A minibinder for a glutaredoxin family protein

The binder covers a mixed surface on a glutaredoxin family protein from a Spirochaetota bacterium. Loops rich in aromatic and aliphatic residues form most of it, with a short hydrophobic strand on one side and a helix bearing lysines on another. Nothing here is measured: structures and binding outcomes alike are computed.

Target: MIENITFTYRDGSHDAGNVTVYALSTCGHCKRALNFLDSNSVKYRFVYVDLLPSEEKNKLKDYLVQKSNMYVAFPFLVIDDNTFFTGFIEEEWRRMLKLEK

Starting binder, 69 residues: QKELYYLFLRFDEETDDEEVSVKDKDGNEVGHFFMDPPDSEDELIKGVKQIARKFLGDPDAEFVVEHVN

At the outset, the binder's third strand and the following loop make backbone hydrogen bonds to target F74 and V72. Its helix lies against target Y71, F85 and I89, and its second strand offers aspartates to target K57 and K61. Mutated positions are always the binder's, and each mutant is compared with the incumbent, the best design so far.

We begin with M to R at position 35, E to M at 43, I to F at 51 and K to A at 54. Together they are predicted to make binding far worse. The original residues lie near target Y71, A73 and F85, but the mutant cannot be placed reliably, so its contacts offer no explanation.

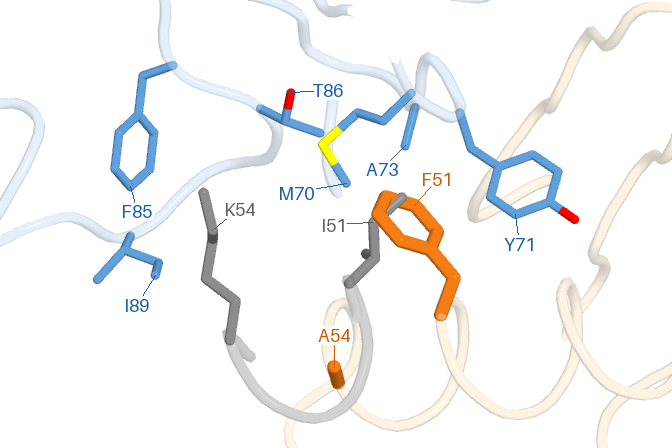
I to F at 51 and K to A at 54 near target Y71, A73 and F85, with old side chains gray, new ones orange and target residues blue. Dashes in these pictures mark polar contacts in a single prediction; some don't hold up in repeat predictions, and the text doesn't count them.

The mutant with D to V at position 36 is predicted to bind more avidly, and becomes the incumbent. The aspartate's salt bridge to target K61 goes, but valine keeps the backbone bond to V72 and nestles among K61, V65, V72 and F74. This largely nonpolar spot seems to value hydrophobic contact above a charge pair.

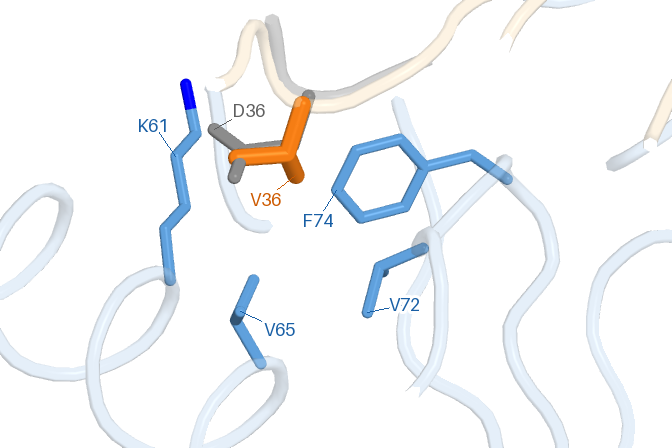
D to V at 36, with target K61, V65, V72 and F74.

Combining M to L at position 35, V to K at 36, K to M at 46 and F to L at 55 leaves the predicted hold much looser. The binder sits differently, and lysine 36 retains only target V65, losing the backbone bond. A positive charge may suit this spot beside target K61 poorly, though the other mutations could contribute.

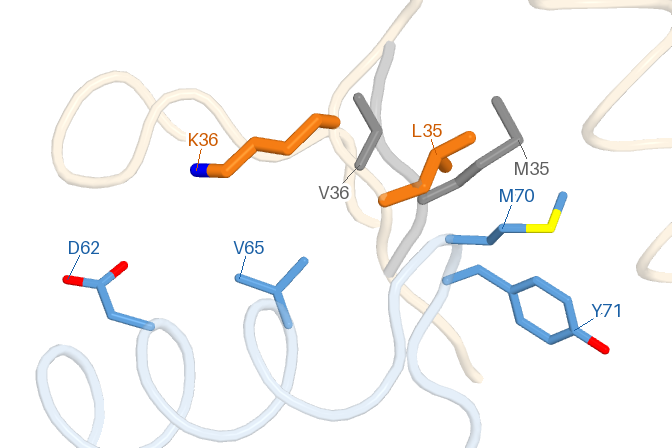
V to K at 36 and M to L at 35 near target V65 and Y71, with the old binder laid onto the new pose.

With F to I at position 33, F to R at 34, I to M at 51 and F to L at 55, the modelled binder holds less firmly. Arginine 34 keeps the backbone bond but loses target C27, while methionine 51 loses target Y71. Either loss could matter.

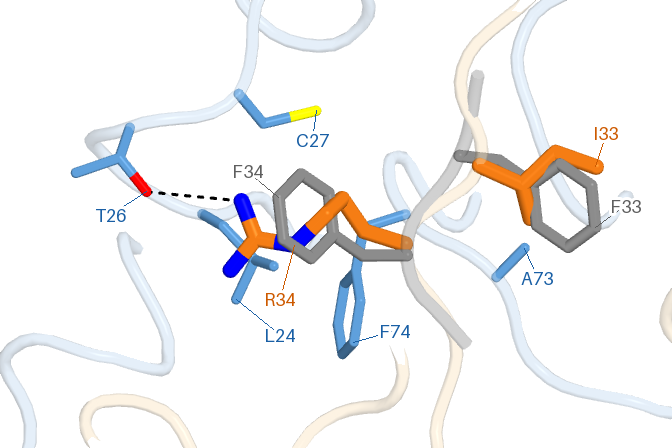
F to R at 34 and F to I at 33, with target L24, C27, A73 and F74.

With F to L at position 55 alone, predicted binding holds. Leucine gives up target G87 and stays against I89, so the ring appears dispensable. The incumbent stays.

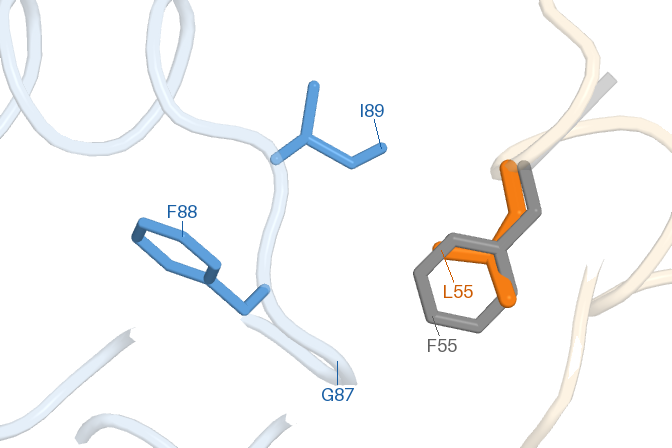
F to L at 55, with target G87, F88 and I89.

Given F to D at position 55, the binder is expected to bind about the same. Aspartate only grazes target H29, F88 and I89. Since even a charge is tolerated, this position probably contributes little.

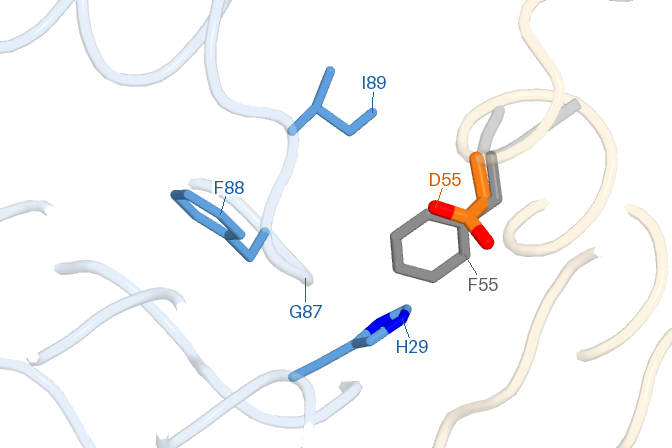
F to D at 55, with target H29, F88 and I89.

The mutant with D to N at position 17, K to L at 54, F to L at 55 and P to D at 59 is predicted to bind more avidly, and all four are carried forward. Asparagine 17 replaces a salt bridge to target K61 with a hydrogen bond. Leucine 54 rests on target F85 and I89, binder I51 gains target T86, and position 59 stays off the interface. Leucine suits that greasy patch, but its share of the gain is not isolated.

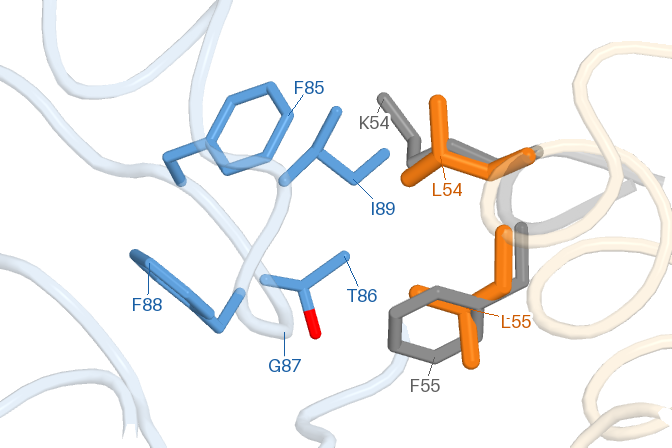
K to L at 54 and F to L at 55, with target F85, T86 and I89.

Changing F to Y at position 34 leaves the predicted hold about as it was, and is not kept. Both rings lie against target L24 and C27 with the backbone bond to F74 intact, so the hydroxyl seems to add nothing.

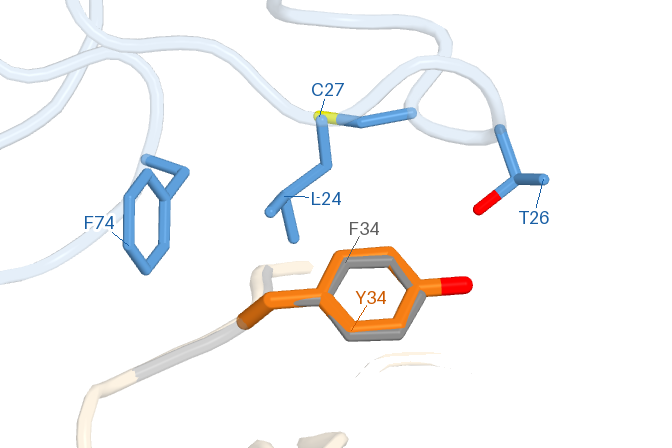
F to Y at 34, with target L24, C27 and F74.

With L to V at position 54, the binder is expected to hold less firmly. Valine only brushes target F85 and I89, and binder I51 loses target T86. The shorter side chain apparently lacks the reach to cover this patch.

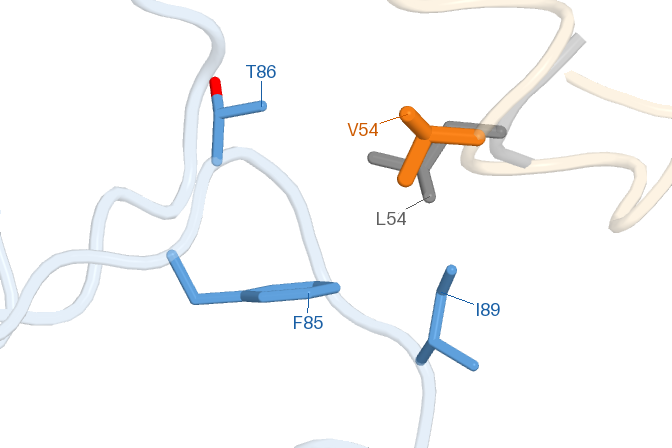
L to V at 54, with target F85, T86 and I89.

With G to Q at position 47, predicted binding worsens sharply. Glutamine meets target Y71, but binder P38, E43 and K46 all lose it. Glycine, having no side chain, probably leaves room for the tyrosine to settle among these neighbours.

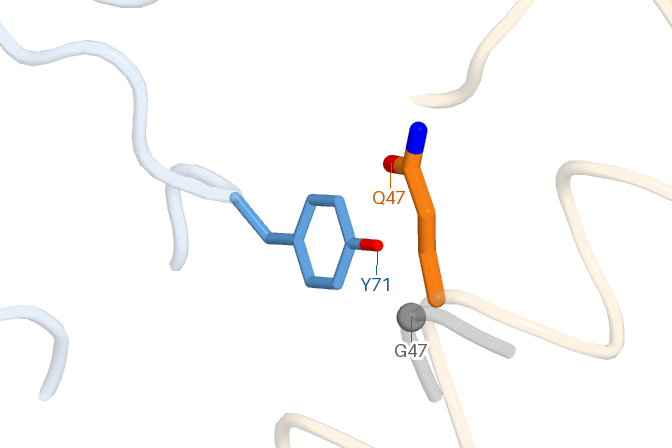
G to Q at 47, with target Y71.

Given E to D at position 14, D to S at 16, E to A at 43 and L to F at 54, the modelled binder binds far worse. Serine 16 forfeits the salt bridge to target K57, alanine 43 cannot hydrogen bond to Y71, and phenylalanine 54 trades I89 for T86. The cost cannot be assigned to any one of them.

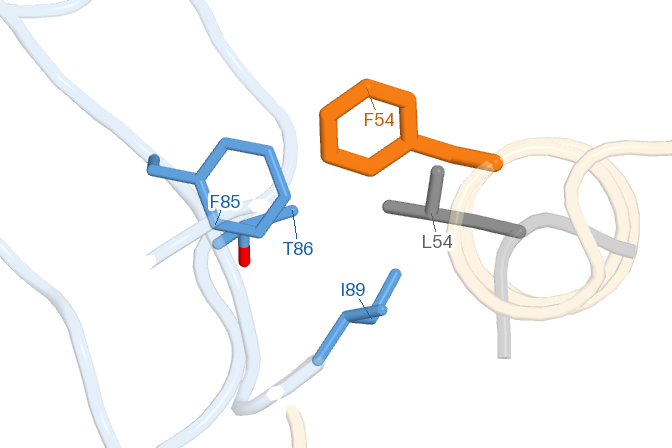
L to F at 54, with target F85, T86 and I89.

The mutant with E to W at position 14, F to E at 34, K to E at 46 and I to V at 51 is expected to bind far less avidly. Glutamate 34 brings charge to a nonpolar site and loses target C27. Positions 46 and 51 both draw away from target Y71, whose hydrogen bond to binder E43 also goes, so two regions may suffer together.

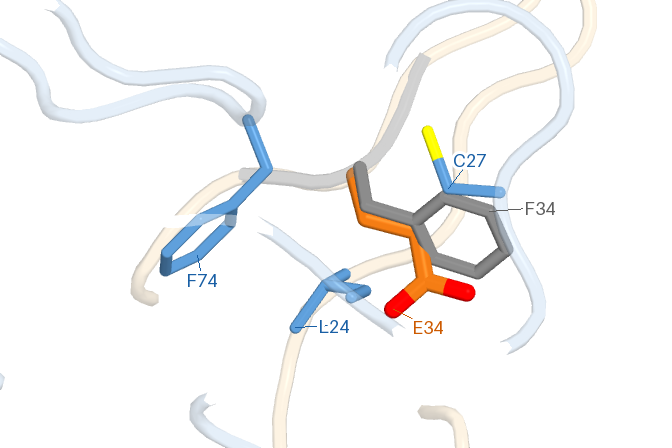
F to E at 34, with target L24, C27 and F74.

Combining D to Q at position 16, F to I at 34, M to A at 35 and L to I at 54 leaves the predicted hold much looser. The mutations remove the charge facing target K57 and the ring against L24 and C27, but no dependable arrangement emerges to show what matters.

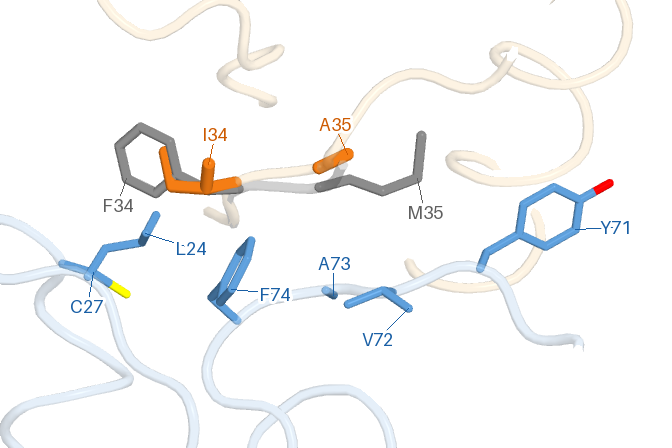
F to I at 34 and M to A at 35 near target L24, C27 and Y71, with the mutant laid onto the earlier design's pose.

With G to D at position 31, the modelled binder holds more firmly, giving a new incumbent. Glycine made no lasting contact, whereas aspartate hydrogen bonds to target H29, which loses its bond to the backbone of binder H32. Binder M35 also settles against target Y71 and A73. The carboxylate may simply be a better partner for the histidine.

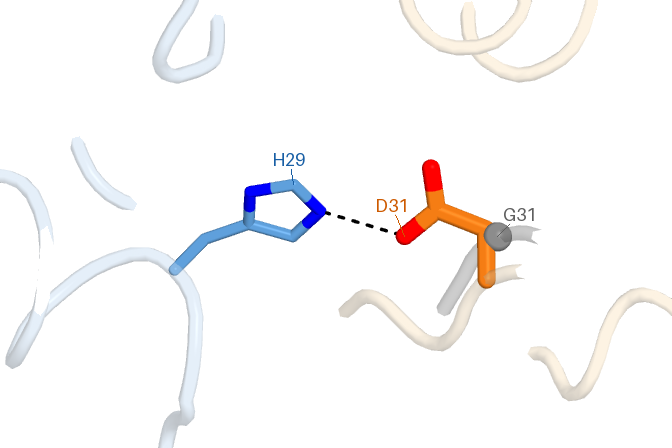
G to D at 31, with target H29.

With G to L at position 47, predicted binding worsens greatly. Leucine touches target Y71 while binder M35 and P38 lose it, and binder N17 loses target F74. Polar glutamine and nonpolar leucine fare alike, which points to bulk as the problem.

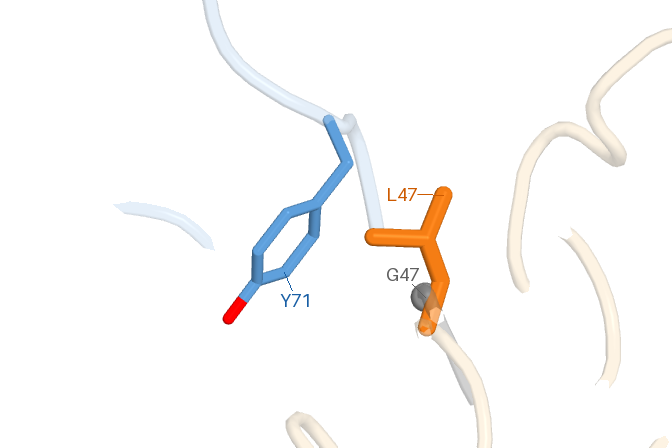
G to L at 47, with target Y71.

Given E to Y at position 43, the binder is expected to bind about the same, and the incumbent stays. The hydrogen bond to target Y71 disappears and the new ring only skims it, so that bond appears optional.

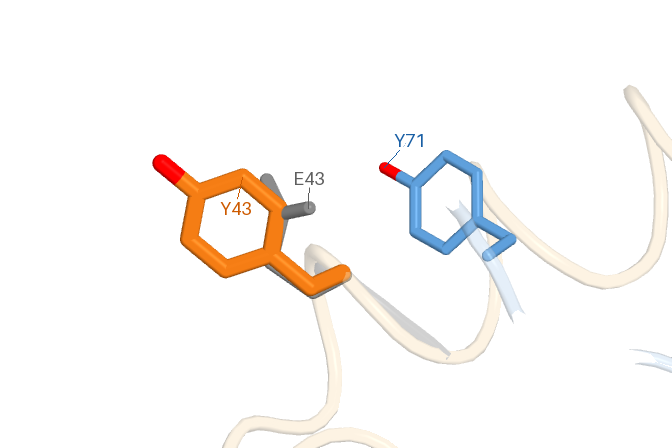
E to Y at 43, with target Y71.

The mutant with D to A at position 31, F to I at 33, K to F at 46 and L to M at 55 is predicted to bind less avidly. Alanine 31 loses the hydrogen bond to target H29, phenylalanine 46 stays on Y71, and methionine 55 shifts from I89 to H29. The lost bond fits the earlier gain from aspartate, though it is not tested alone here.

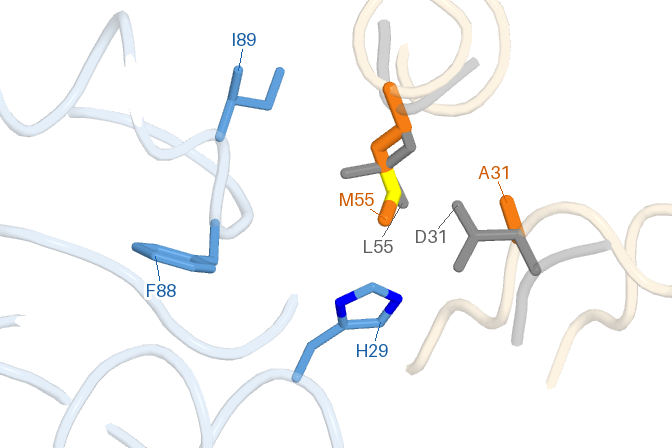
L to M at 55 and D to A at 31, with target H29, F88 and I89.

Combining T to N at position 15, N to E at 17, V to G at 36 and L to K at 54 leaves the predicted hold far looser. The binder shifts: asparagine 15 and glutamate 17 move to target G28, H29 and R32, and glycine 36 pairs with F74 instead of V72. Lysine 54 lands near the like charge of target R95. The new polar bonds seem not to repay the lost hydrophobic contacts.

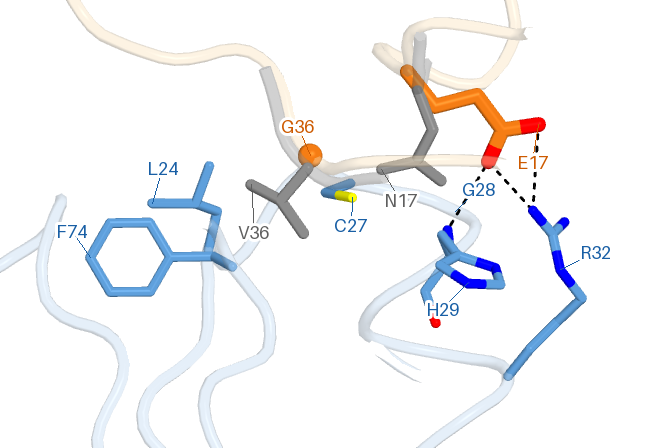
V to G at 36 and N to E at 17 near target H29, R32 and F74, with the old binder laid onto the new pose.

The best design, predicted to bind far better than the start and with a confidently modelled interface, carries N17, D31, V36, L54, L55 and D59: QKELYYLFLRFDEETDNEEVSVKDKDGNEVDHFFMVPPDSEDELIKGVKQIARLLLGDDDAEFVVEHVN

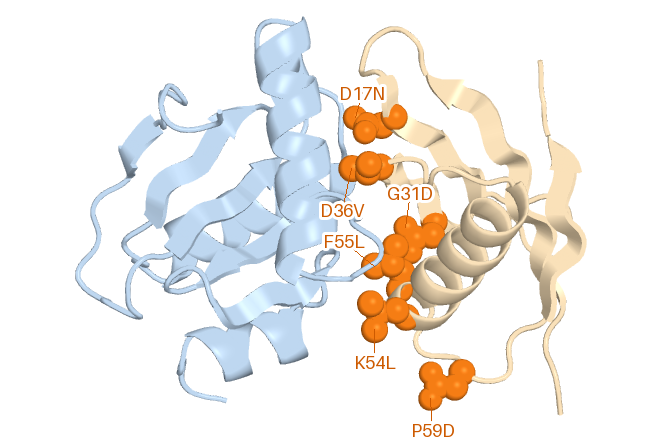
The final complex, target pale blue and binder pale orange, with side chains that differ from the start as orange spheres.

The predictions favor a binder that pairs its backbone with target F74 and V72 and surrounds that pairing with nonpolar side chains. They favor valine at 36 against target V65 and F74, leucine at 54 with the reach to cover F85 and I89, and an aromatic ring at 34 over L24 and C27. Target Y71 is best enclosed by binder M35, P38, K46, Q50 and I51, with glycine at 47 leaving it room.

At the edges, they favor aspartate at 31 for target H29. Aspartate 16 and asparagine 17 suit target K57 and K61, though neither is tested alone. Positions 43 and 55 appear tolerant. The clearest things to avoid are bulk at 47 and a shorter side chain at 54; charge at 34 or 36 also looks unfavorable, on less direct evidence.